Mutating a minibinder against a YdhG-like domain-containing protein

The binder covered a patch of β-strands and adjoining loops on its target, a YdhG-like domain-containing protein. The patch offered a cluster of aromatic and methionine side chains, polar groups available for hydrogen bonding, and loops bearing both positive and negative charges.

Target sequence: MTVNSIAEYIDQYDGEVQQRLLTVYELIRSAAPHTAVESISWRMPTFKLDTEPLFFFTAAKRHISFYPTAEVIAHFDSDLDGYGTTEHAIQFPHNAPLPIELIRQIIDWRLQQLPSGNS

Starting binder, 81 residues: QSEKEREFVRLVREFLENENDPEAAKKLAREVAELFKGLSPEELSRVIRQFGEKEGEDFLYLLRLYDDEQADAFLDVILRQ

The binder met this surface mainly with its fourth and fifth helices. Helix 4 lay against target Trp42 and Arg43, while helix 5 ran from the target's Lys61 loop, past Tyr67, to Glu87 and His88. Nothing was measured: all structures and outcomes described here were computed predictions. Each mutant was compared with the parent sequence, meaning the best design at that point.

1. Should L79P be made, the prediction ran, recognition of the target would deteriorate sharply. Binder Leu79, in helix 5, had rested against target Phe56, Tyr67 and His88, whereas the mutant could not be placed reliably on the target. Proline lacks the backbone hydrogen that a helix uses for bonding and has less reach than leucine, so it probably harmed both helix and packing. Leucine stayed.

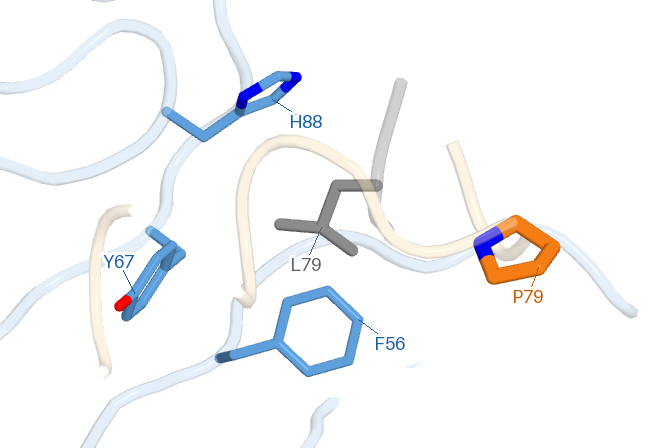
L79P laid onto the parent's pose, with the old side chain in gray, the new one in orange, and target Phe56, Tyr67 and His88 in blue. The close-ups each come from a single predicted structure, whose polar contacts are dashed; only those that persist from model to model count as bonds in the text.

2. The E57D mutant was built from the parent sequence and was predicted to be the weaker binder. Glu57, in binder helix 4, had leaned on target Trp42. Aspartate kept the charge and that contact and also touched target Arg43, while binder Leu75 reached Trp42. These additions did not explain the decline, a reminder that more contacts need not make a better design. The mutation was dropped.

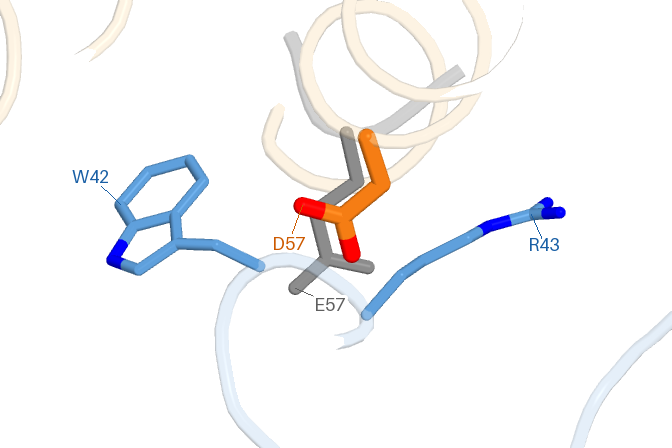
E57D beside target Trp42 and Arg43.

3. Summary for E57W: a large predicted setback. Where binder Glu57 had sat against target Trp42, tryptophan left the complex without a dependable arrangement. Two aromatic rings can stack favorably, but only given room, and this side of helix 4 may have been too crowded for an indole. The parent sequence was kept.

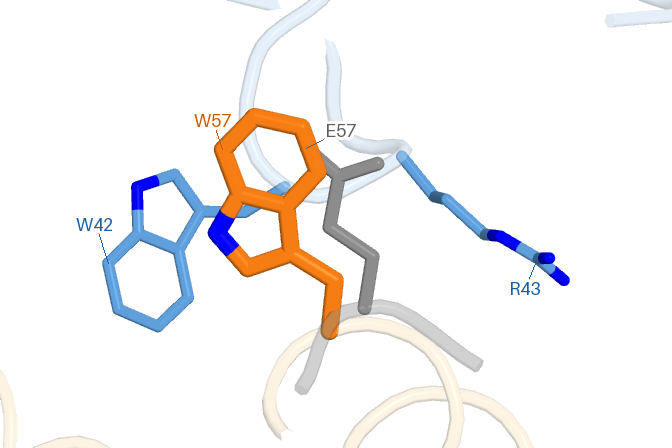
E57W with target Trp42 and Arg43.

4. Were Y61F made, recognition was expected to continue essentially unaltered. Tyr61 in binder helix 4 lay against target Arg43, and phenylalanine did likewise; elsewhere, binder Asp68 gained a hydrogen bond to the backbone of target Arg62. Aromatic rings pair well with arginine's flat, charged end, and the hydroxyl appeared dispensable. With no advantage to the change, tyrosine remained.

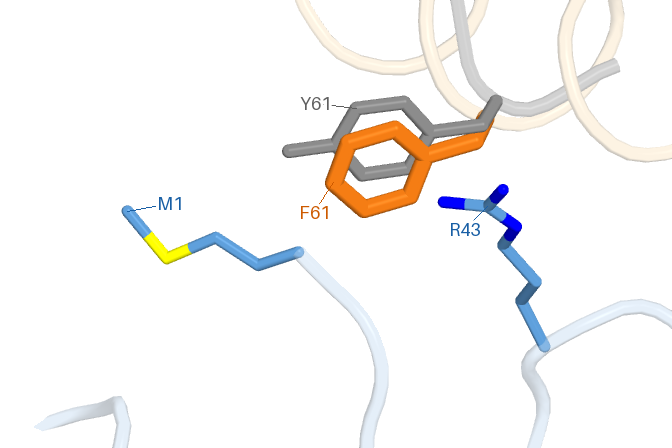
Y61F with target Met1 and Arg43.

5. The L60K+R80K mutant, built from the parent sequence, was modelled as by far the weaker binder. Binder Leu60 had made a hydrophobic contact with target Trp42, and binder Arg80 a salt bridge with target Glu87. No trustworthy complex emerged for the mutant. Putting a charge in place of leucine was the more drastic chemical change, but this pair alone could not assign blame. Neither mutation was kept.

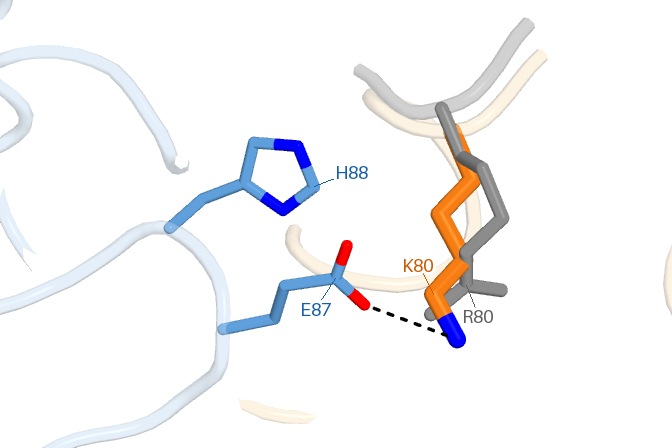
The R80K mutation with target Glu87 and His88.

6. Summary for R64H: a predicted improvement. Arg64 in binder helix 4 had only grazed the target's strands. Histidine settled against target Thr58 and Ala60 and hydrogen-bonded to Tyr67, while its backbone bonded to that of target Lys61. Binder Asp68 also gained contacts with target Lys61 and Arg62, and binder Glu69 formed a salt bridge with Arg62, although binder Leu60, Leu75 and Leu79 each lost some packing. A compact, largely neutral ring probably suited the edge of this basic loop better than a long cation. R64H entered the parent sequence.

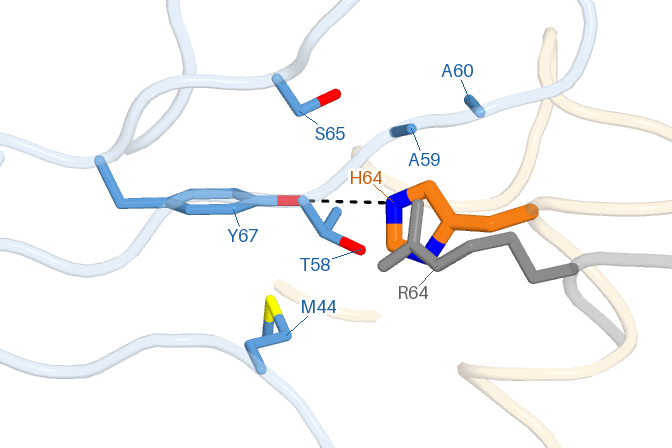
R64H among target Met44, Thr58, Ala59, Ala60, Ser65 and Tyr67.

7. Should E57L be made, predicted recognition would deteriorate greatly. Binder Glu57 had contacted target Trp42, but with leucine the binder's position became uncertain. Although leucine is ordinarily a good partner for tryptophan, the result echoed E57W and suggested that hydrophobic bulk was unwelcome at this spot. It was not carried forward.

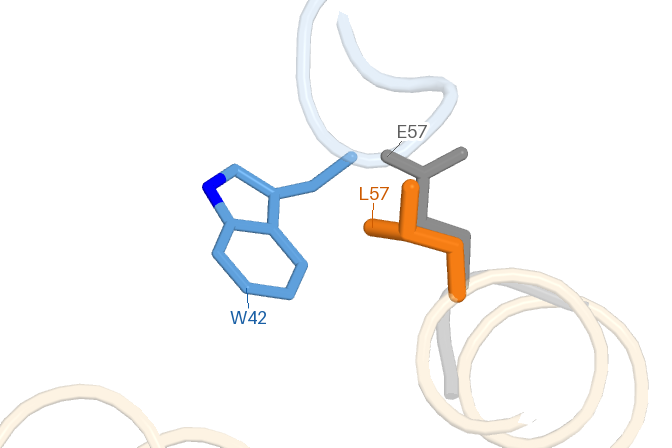
E57L next to target Trp42.

8. The D76K+L79W mutant was built from the parent sequence and was computed to be much the weaker binder. In helix 5, binder Asp76 had hydrogen-bonded to target Thr86 and His88 and to the backbone of Glu87 and His88, while binder Leu79 touched His88. The mutant had no well-defined binding mode. Lost hydrogen bonds, crowding by tryptophan, or both could have been responsible, and the pair was discarded.

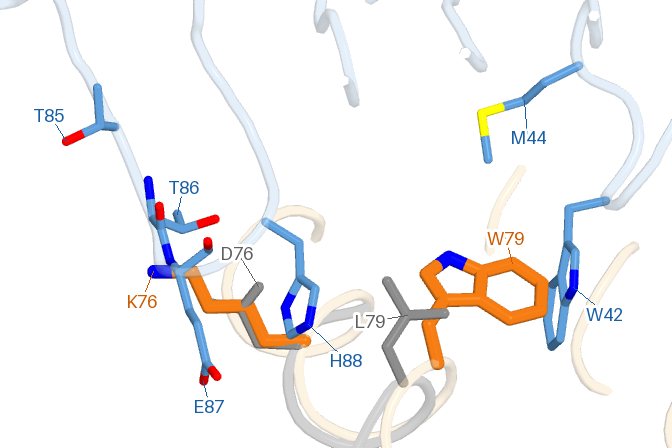
D76K+L79W laid onto the parent's pose, with target Trp42, Met44, Thr85, Thr86, Glu87 and His88.

9. Summary for A73K+L75F: an improvement in predicted binding. Both positions lay in binder helix 5. Residue 73 only brushed target Thr86, whether alanine or lysine. Leu75 had packed against target Tyr67 alone, whereas phenylalanine reached Trp42, Met44 and Phe56 as well. Binder Leu60 regained target Trp42, and binder Glu69 lost its salt bridge. The broad ring plausibly filled the hydrophobic cluster more completely, though the paired mutations could not be credited separately. Both joined the parent sequence.

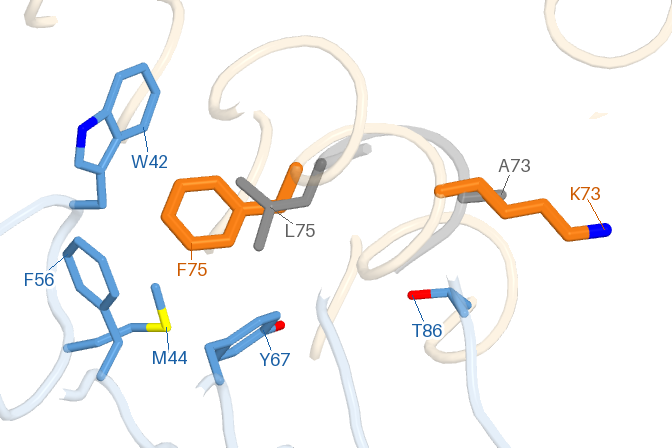
A73K+L75F with target Trp42, Met44, Phe56, Tyr67 and Thr86.

10. Were F75T made, recognition was predicted to deteriorate. Threonine still touched target Tyr67 and added a hydrogen bond to it, but gave up the ring's contacts with target Trp42, Met44 and Phe56. Small rearrangements at binder Asp72 and Leu79 did not make up the difference. Because binder Lys73 was present in both designs, this comparison supported a contribution from the large nonpolar ring itself. Phenylalanine stayed.

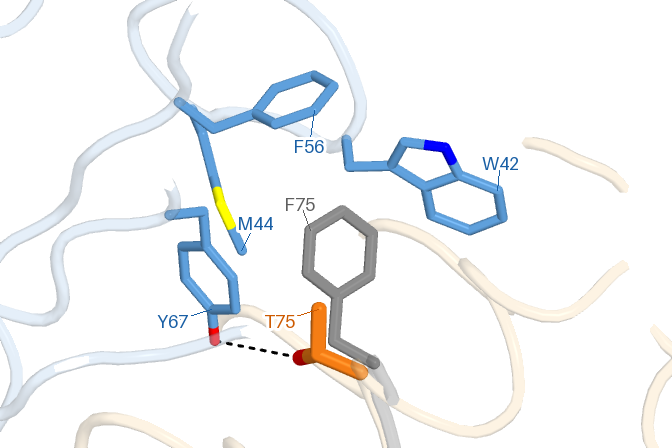
F75T facing target Trp42, Met44, Phe56 and Tyr67.

11. Built from the parent sequence, H64L+D68W was predicted to be a far weaker binder. Binder His64 had hydrogen-bonded to target Tyr67, and binder Asp68 had held the backbone of target Lys61 and Arg62 while pairing with the charge of Arg62. The mutant found no convincing seat on the target. Neither replacement could reproduce those polar side-chain interactions, a likely cause, though their shares were unresolved. Both were rejected.

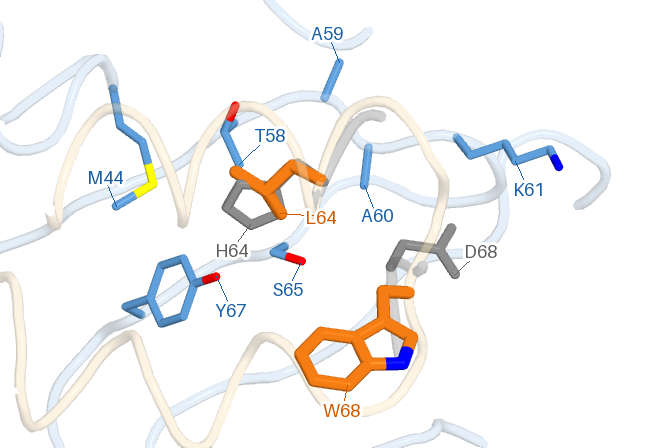
H64L+D68W laid onto the parent's pose, with target Met44, Thr58, Ala59, Ala60, Lys61, Ser65 and Tyr67.

12. Summary for L65D+D72G: a modelled setback. Binder residue 65, in helix 4, scarcely met target Lys61 before or after. Binder Asp72, in helix 5, had hydrogen-bonded to target Ser65, Tyr67 and Gln91, and glycine kept none of these bonds. That loss offered the simplest explanation, but glycine's flexibility or the replacement of leucine by a charge could also have unsettled the helices. The parent sequence stood.

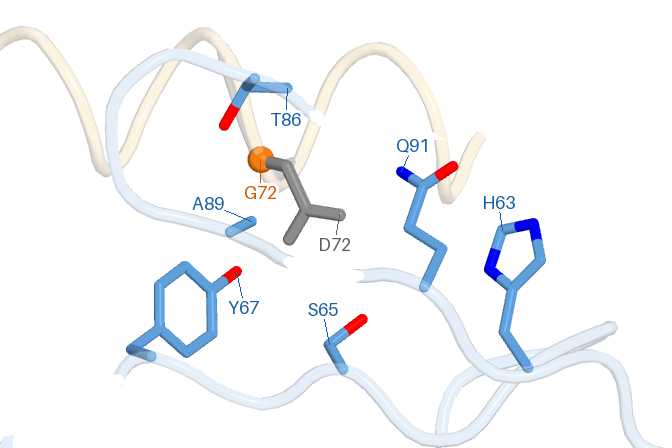
The D72G mutation with target His63, Ser65, Tyr67, Thr86, Ala89 and Gln91.

13. Should D58Y be made, recognition was expected to decline. Asp58 in binder helix 4 had formed a salt bridge with target Arg43. Tyrosine lay against the same arginine but offered no opposite charge, which suggested that ion pairing was worth more here than added surface. Aspartate was retained.

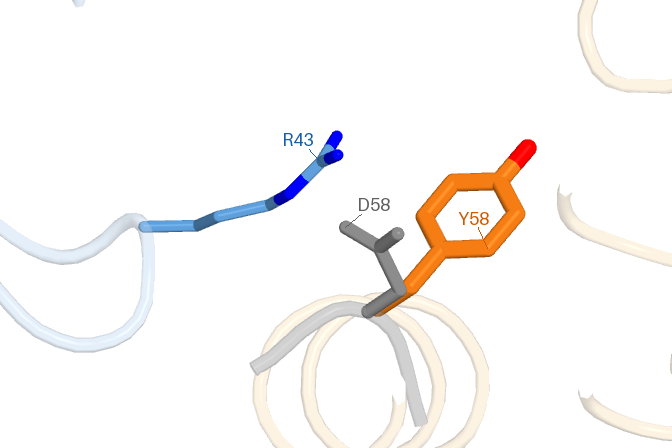
D58Y beside target Arg43.

14. The single D76K mutant was built from the parent sequence and was much the weaker binder in the prediction. Binder Asp76 sat close to the like charge of target Glu87, and lysine turned that apparent repulsion into a salt bridge. However, it lost the hydrogen bonds to the target loop from Thr86 to His88, and binder His64 and Asp72 lost contacts too. Accepting hydrogen bonds from this loop seemed to matter more than complementing its charge. D76K, which was dropped, could thus have accounted for mutant 8, leaving the effect of L79W unknown.

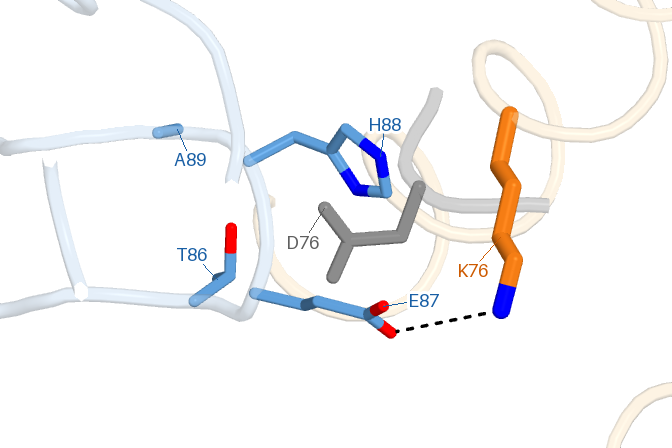
D76K with target Thr86, Glu87, His88 and Ala89.

15. Summary for E19L: a computed setback. Glu19, in a binder loop outside the two main contact helices, had formed a salt bridge with target Arg43 in the parent. Leucine made no lasting contact with the target. As with D58Y, removing a negative partner of this arginine appeared costly, and glutamate stayed.

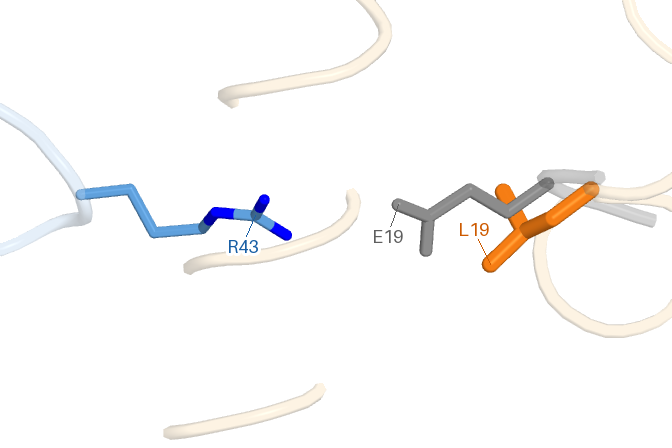
E19L with target Arg43.

16. Were D68W made alone, predicted recognition would deteriorate severely. Binder Asp68 had nestled against target Ala60, Lys61 and His63, bonding to the loop's backbone and forming a salt bridge with Arg62. Tryptophan kept no consistent hold, and binder His64 lost its backbone bond to target Lys61. Binder Asp67 picked up contacts with Lys61 and Arg62 without rescuing the design. The loop apparently favored a small carboxylate at position 68, and this mutation could have sufficed to explain mutant 11. It was discarded.

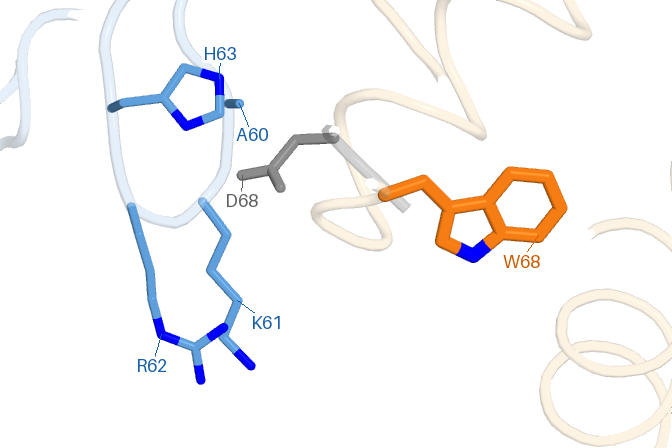
D68W with target Ala60, Lys61, Arg62 and His63.

17. The I78L mutant, built from the parent sequence, was predicted to be neither appreciably stronger nor weaker. Either side chain at this position in binder helix 5 rested on target Trp42. The two share size and hydrophobicity, so the contact seemed indifferent to where the chain branched. Isoleucine was left in place.

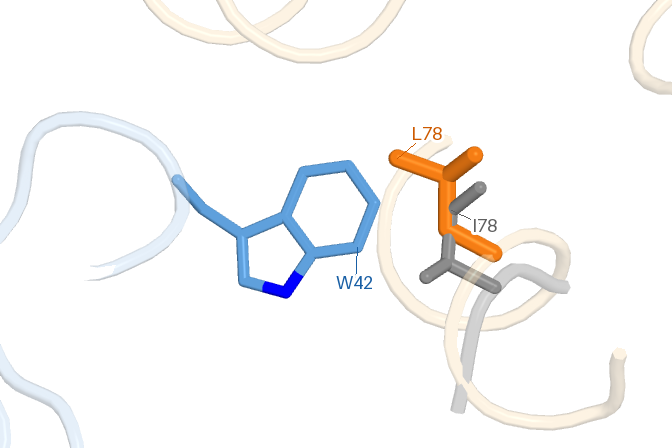
I78L next to target Trp42.

18. Summary for R80K alone: a roughly neutral change in predicted binding. Lysine preserved the binder's salt bridge to target Glu87 and added a contact with target His88, so either cation appeared adequate. This pointed toward L60K as the trouble in mutant 5, although that pair had been tested on an earlier parent. Arginine remained.

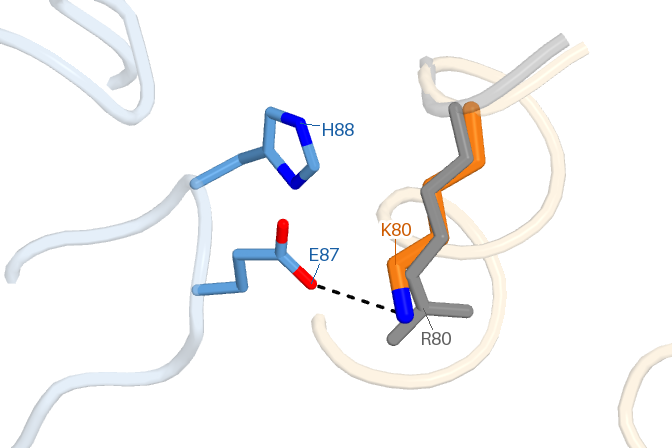
R80K with target Glu87 and His88.

19. Should E57G be made, the prediction indicated, recognition would improve. Glycine gave up the packing of binder Glu57 and only skimmed target Trp42 and Arg43. Binder Glu53, a turn earlier in helix 4, now lay against target Ser41 and Trp42 and hydrogen-bonded to the Trp42 backbone, while binder Asp72 lost some packing. Removing the side chain may have let the helix approach more closely, outweighing glycine's usual cost to helical stability. That reading would fit the poor showing of aspartate, leucine and tryptophan, none of which vacated the space. E57G was kept.

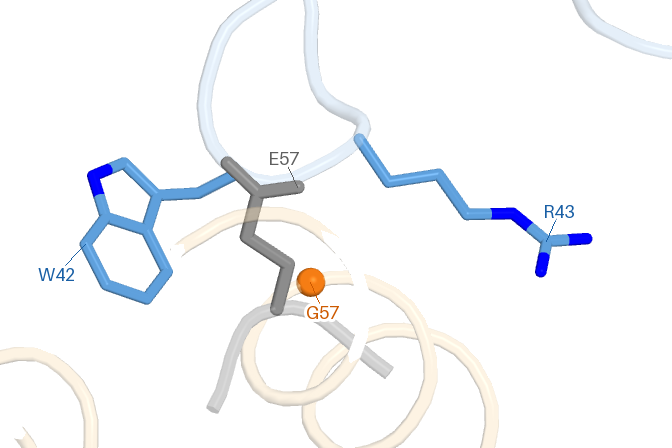
E57G beside target Trp42 and Arg43.

The best design overall carried E57G+R64H+A73K+L75F. It was predicted to be far better than the starting binder, and its interface was modelled with confidence.

Final sequence: QSEKEREFVRLVREFLENENDPEAAKKLAREVAELFKGLSPEELSRVIRQFGEKEGGDFLYLLHLYDDEQADKFFDVILRQ

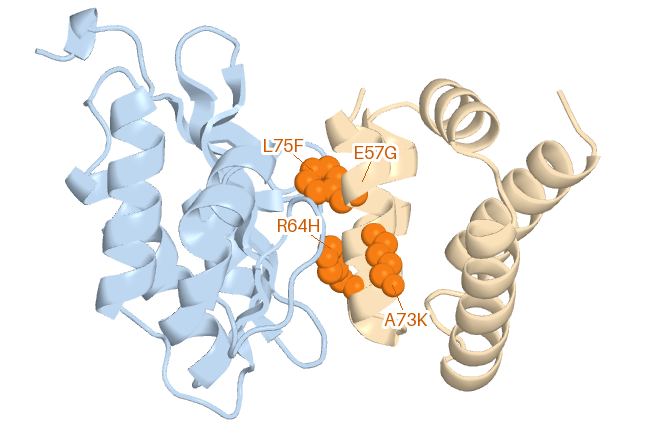
The whole final complex, with the target in pale blue, the binder in pale orange, and side chains that differ from the start as orange spheres.

For this target, the predictions favored a hydrophobic center held in place by polar anchors. Binder Phe75 spanned target Trp42, Met44, Phe56 and Tyr67, supported by aliphatic side chains at binder positions 60, 78 and 79. Aspartates at 68, 72 and 76, on successive turns of helix 5, engaged the target's Arg62 loop, polar strand residues and Glu87 loop, respectively. Histidine was preferred to arginine at binder position 64, and glycine did best at 57, where it accompanied new contacts from binder Glu53. Acidic residues at 19 and 58 suited target Arg43, while tyrosine or phenylalanine served at 61, isoleucine or leucine at 78, and arginine or lysine at 80.

The predictions disfavored bulk at binder positions 57 and 68, proline at 79, a small polar residue at 75, and loss of the acids near target Arg43. Lysine at 60 and glycine at 72 were also suspect, though each was tested only in a pair. They also weighed heavily against reversing the charge at 76, where a new salt bridge was a poor exchange for a network of hydrogen bonds.